Mutations of a minibinder against the bacterial ATP synthase epsilon chain

A loop proline, set beside β-strands bearing a phenylalanine and a tyrosine, marked the binding site on the bacterial ATP synthase epsilon chain. All structures and effects on binding described here came from computation, not experiment.

Target sequence: MQLTLISPQETIFHGEVIKTTIPTEAGVITVLPNHIPLGSIVKPGILSFLPKDKQGNTFIEGTDFLFKEDEIHLSIGNGSLYVDGENLIVFVSGATANPISDIQELEKMKEQLERDIKEIKLQGDIDSIEKSYLSLQKITADLHLKKMRHG

Starting binder, 77 residues: MSFEELLEKIFRDDGEIDVDALSEEEVKELFPGAADDFNVDELRKMLQRMLDAFKDHTIPLEELAQIIREMIDSFRQ

The binder's F38, M46, R49 and F75 surrounded the target's loop residue P8. Binder helices 3 and 4 also covered the target strands at Y82, I89 and F91. Each mutant was made from the running best, initially the starting binder, and compared with it. Mutations always refer to the binder.

(1) With Q77S in the binder, affinity was predicted to hold steady. The terminal glutamine had only grazed target K131, and serine similarly brushed E130 and L134. Binder H57 and I59 lost contact with target Y82, and H57 lost its hydrogen bond to D84, at no evident cost. The mutation was not kept.

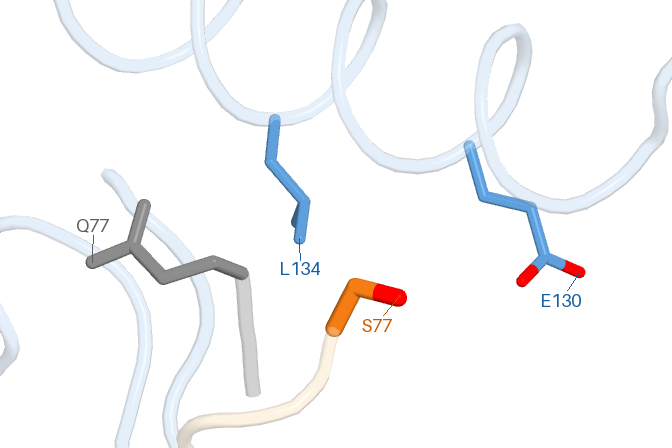
Q77S near target E130 and L134, with the old binder overlaid on the new pose; in close-ups, the old side chain is gray, the new one orange and target residues blue. Only one of the repeated predictions is pictured each time, with dashes for its possible hydrogen bonds; the text counts only contacts that most of the models share.

(2) When A53M was applied, predicted binding weakened greatly. A53, in helix 3, had rested against target I89, whereas the mutant could not be placed reliably. Methionine probably needed more room than this close approach of helix and strand allowed.

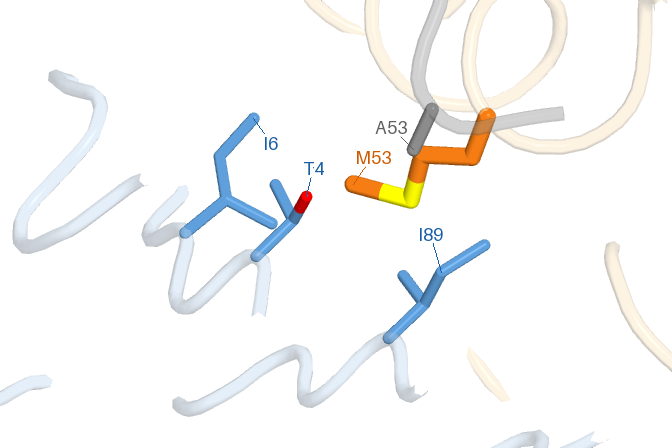
A53M with target T4, I6 and I89.

(3) Checked in silico, E63D made little difference and was set aside. E63, in helix 4, had only skimmed target Y82, and aspartate made no persistent contact. Shortening a peripheral side chain while keeping its charge apparently mattered little.

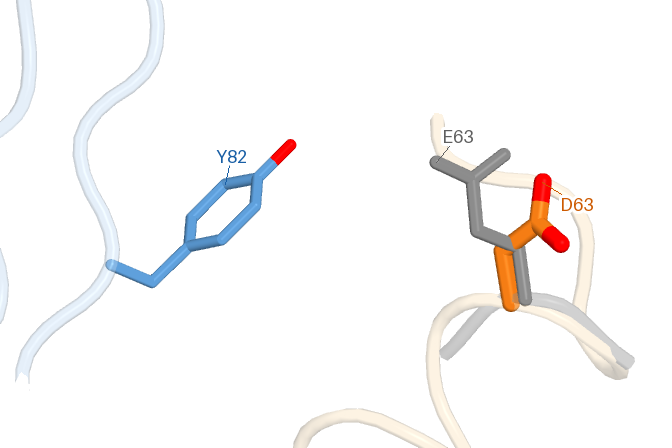
E63D with target Y82.

(4) When F54K+S74G+F75Q was modeled, the complex was strongly destabilized and had no dependable arrangement. Binder F54 had covered target Y82 and I89, and F75 had covered P8, F91 and S93. Binder S74 had touched G79 and hydrogen-bonded to N78 and S80. Replacing two aromatic rings with polar groups and removing a hydroxyl plausibly stripped away much of the interface, although the three effects could not be separated.

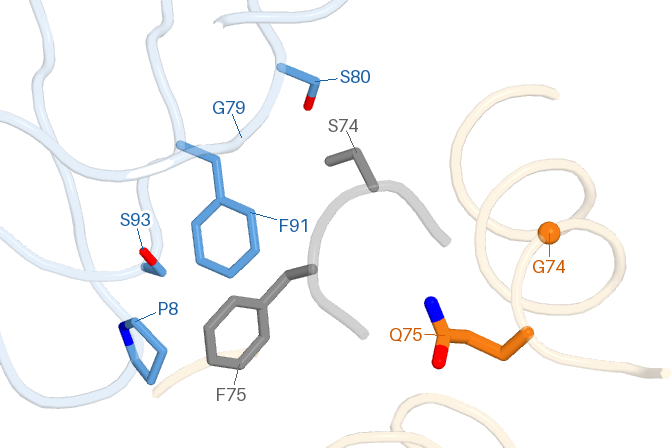
F75Q and S74G overlaid on the earlier pose, with target P8, G79, S80, F91 and S93.

(5) With R49K+M71F+S74G, predicted binding came out weaker than for the running best, and the pose was uncertain. R49, in helix 3, had hydrogen-bonded to the target's P8 backbone and lain against E10. M71, in helix 4, had spanned target S80, L81, Y82 and F91. A rigid ring may have fitted there less well than flexible methionine, but the shorter lysine or the missing serine hydroxyl could also have contributed.

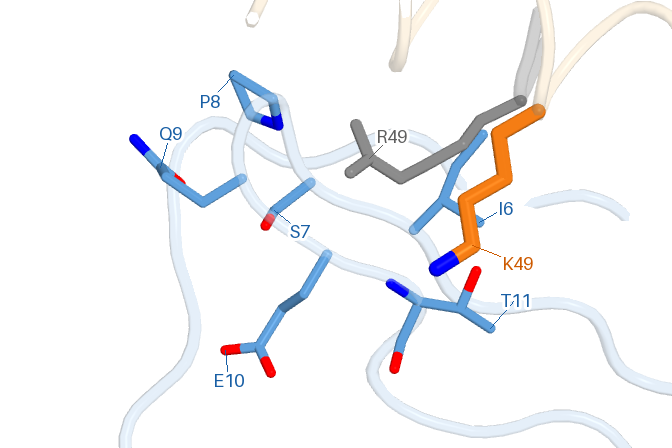
R49K overlaid on the earlier pose, with target residues I6 through T11.

(6) Once F38V+R49F+M71S was in the sequence, computed affinity was much lower, and no clear binding geometry emerged. The loop residue F38 and R49 had both contacted target P8, while M71 had reached the strands. Valine and serine offered less nonpolar surface, and phenylalanine could not donate arginine's hydrogen bond. No single cause was isolated.

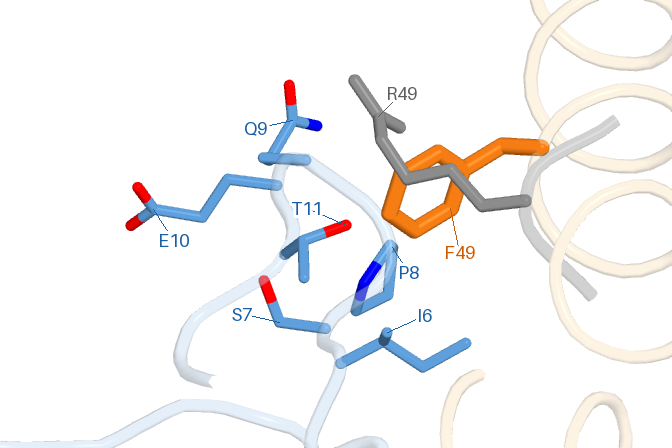
R49F with target residues I6 through T11.

(7) With R49Q+M50Q+F75W in the binder, affinity was predicted to fall sharply, and the binder's placement was unresolved. Binder M50 and F75 had both lain against target F91. A polar amide and a larger ring might each have disturbed that nonpolar cluster, but their effects were confounded with the loss of arginine beside the target loop.

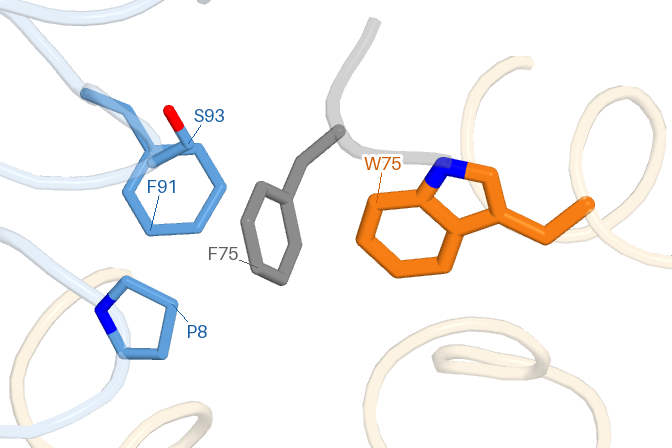
F75W overlaid on the earlier pose, with target P8, F91 and S93.

(8) When A53V+I59F+I67L was applied, modeled binding weakened greatly, leaving no trustworthy pose. Binder A53 had met target I89, while I59, in a loop, and I67, in helix 4, had met Y82. All three replacements were nonpolar, so shape was the likelier problem. Crowding at position 53 would agree with A53M, though valine was not tested alone.

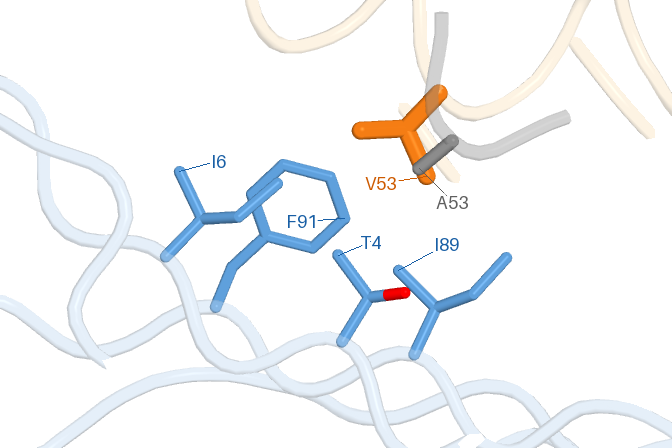
A53V with target T4, I6, I89 and F91.

(9) Checked in silico, I67L+M71I+S74L was a large step down, with no reliable complex to inspect. These helix 4 positions had contacted the target from N78 to Y82 and at F91. Leucine could not reproduce the serine's side-chain hydrogen bond to target S80, and isoleucine lacked methionine's reach. Either change, or the altered branching at position 67, might have spoiled the fit.

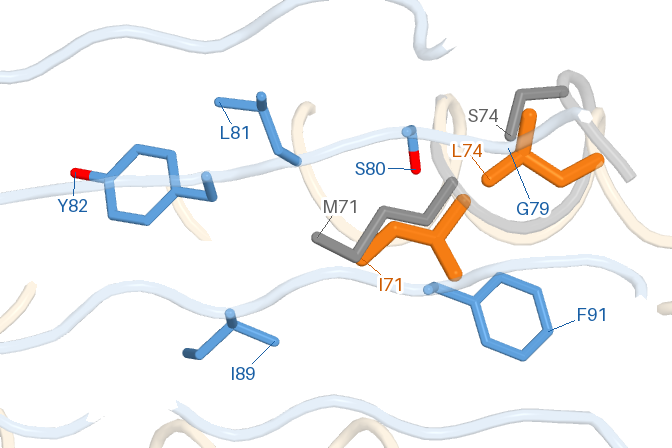
S74L and M71I overlaid on the earlier pose, with target G79, S80, L81, Y82, I89 and F91.

(10) When F38Y was modeled, the stability of the complex was essentially unaffected. Tyrosine lay against target P8 as phenylalanine had, suggesting that the ring sufficed and the hydroxyl added little. Binder H57 lost its contact with target Y82. The starting binder remained the running best.

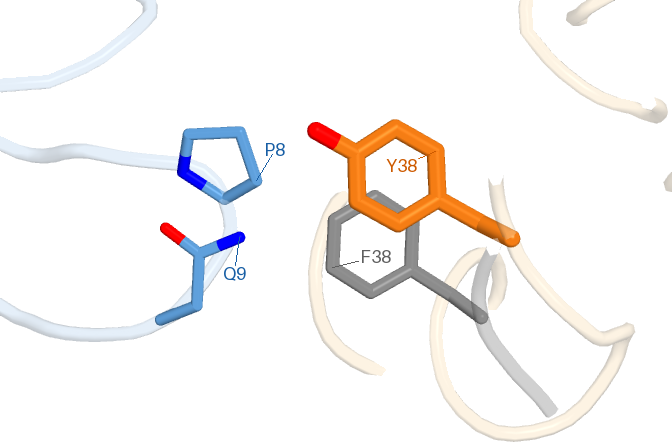
F38Y with target P8 and Q9.

(11) With R49I, predicted binding came out stronger than for the running best. Isoleucine gave up arginine's hydrogen bond to the target's P8 backbone, but kept contact with E10 and added I6 and Q9. Binder K45 also gained a hydrogen bond to the target's Q9 backbone. A compact nonpolar side chain apparently suited I6 and the aliphatic parts of its neighbors. The earlier substitutions at position 49 had all come with other mutations, so they had not shown arginine to be necessary. R49I was carried forward.

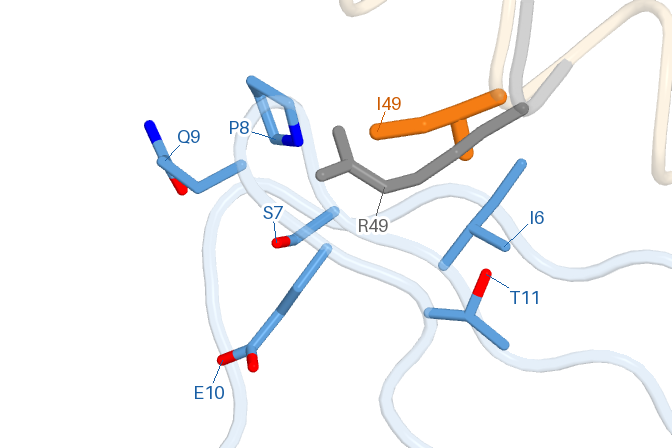
R49I with target residues I6 through T11.

(12) Once M46S was added to the R49I binder, computed affinity was much lower and the pose became uncertain. M46, in helix 3, had bridged target P8 and F91. Serine was probably too short and polar to cover both rings.

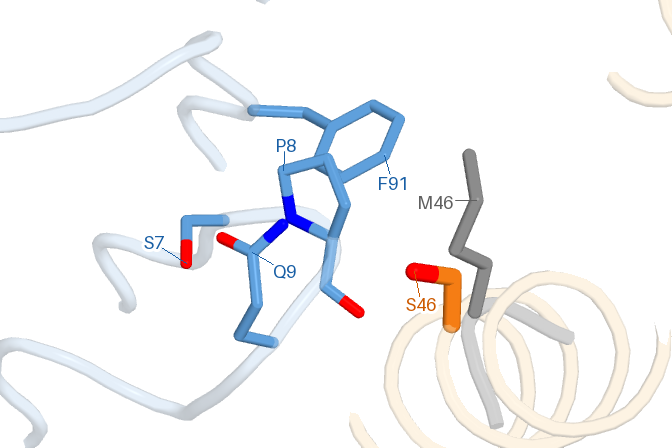
M46S overlaid on the earlier pose, with target S7, P8, Q9 and F91.

(13) With Q66P in the binder, affinity was predicted to stay about the same. Neither residue made lasting contact with the target from this position in helix 4. Binder M71 lost contact with target S80 and L81, and H57 with Y82. Proline tends to distort helices, which might explain those shifts. The mutation was not retained.

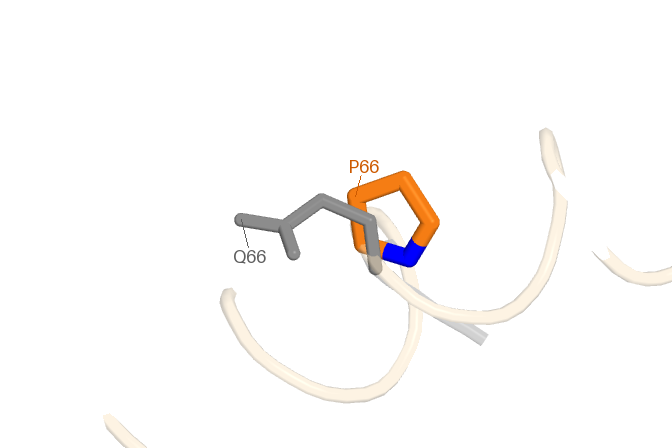
Q66P, with no target residue close enough to be drawn.

(14) When A53D was applied, predicted binding weakened greatly, and the mutant found no convincing position on the target. Aspartate would have put a charge where alanine had met the nonpolar target I89. Together with A53M, this suggested a position with little tolerance for either bulk or charge.

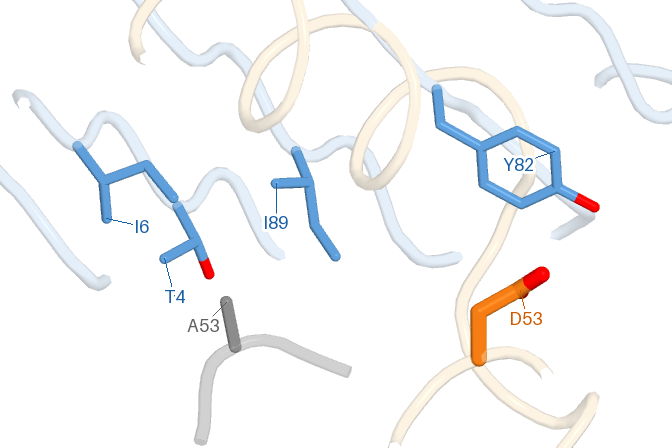
A53D overlaid on the earlier pose, with target T4, I6, Y82 and I89.

(15) Checked in silico, I10A+V27I+H57V was a large step up and became the running best. Binder positions 10 and 27, in helices 1 and 2, made no sustained target contact before or after. The loop residue H57 had touched target Y82, N87 and I89 and hydrogen-bonded to D84, whereas valine touched only N87. Elsewhere, binder F38 regained target P8 and A53 gained I6, while I59 lost Y82. The contacts did not readily explain so large a gain. The binder may have seated differently, but no mutation could be credited individually.

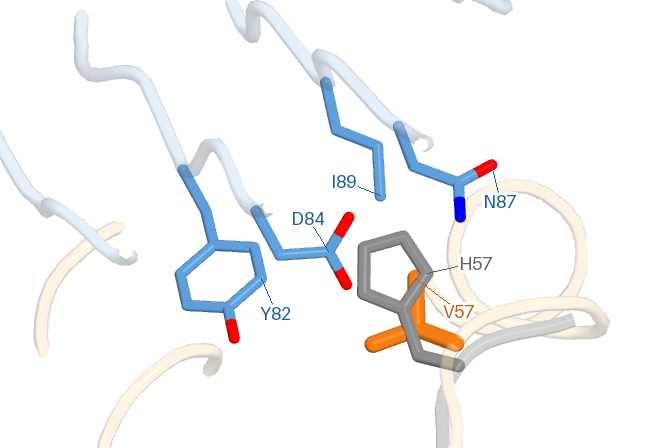
H57V with target Y82, D84, N87 and I89.

(16) When M46S was modeled on this new background, the complex was destabilized, though less severely than in mutant 12. Serine touched target P8 and hydrogen-bonded to its backbone, but did not reach F91 as methionine had. Binder F38 also lost target P8, and M71 lost L81. The new hydrogen bond apparently did not compensate for the lost packing, and M46 was kept.

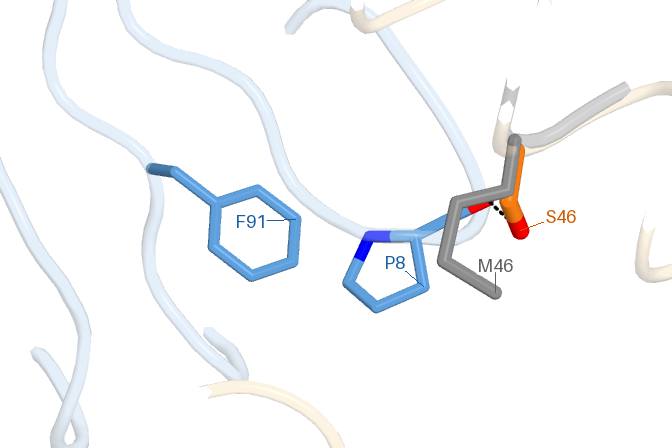
M46S with target P8 and F91.

The best design overall was mutant 15, carrying I10A+V27I+R49I+H57V. It was predicted to bind far better than the starting binder, and its interface was modeled with confidence.

Final binder: MSFEELLEKAFRDDGEIDVDALSEEEIKELFPGAADDFNVDELRKMLQIMLDAFKDVTIPLEELAQIIREMIDSFRQ

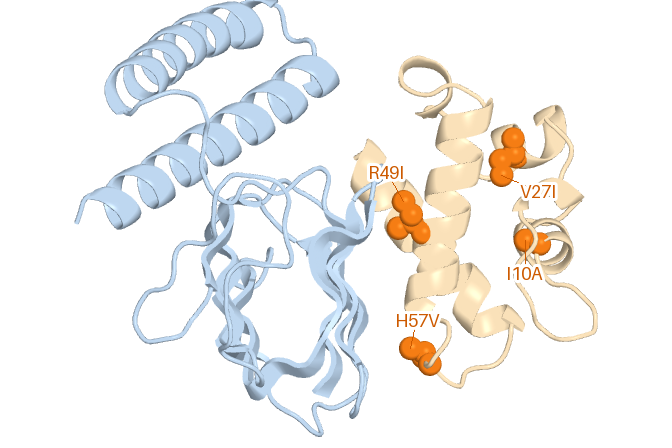
The final complex, with the target pale blue, the binder pale orange and side chains that differ from the start shown as orange spheres.

For this target, the predictions favored close nonpolar packing around P8 and F91, supplied by binder F38, M46, M50, M71 and F75. Methionine was preferred to serine at position 46 on both backgrounds, while position 38 accepted phenylalanine or tyrosine. Isoleucine was favored over arginine at position 49, facing target I6, Q9 and E10, and position 53 was best left as a small alanine. Binder F54 and I67 covered target Y82, with F54 also reaching I89. Hydrogen bonds ran from binder S74 to target S80 and from K45 to the target's Q9 backbone. Valine at position 57 was favored as part of a triple mutation, so the bond to target D84 appeared dispensable.

The predictions argued against bulk or negative charge at position 53 and against a short polar residue at 46. They also disfavored every combination that altered binder M50, F54, I67, M71, S74 or F75, although none of these was tested alone. The substitutions tried at peripheral positions 63, 66 and 77 offered no predicted benefit.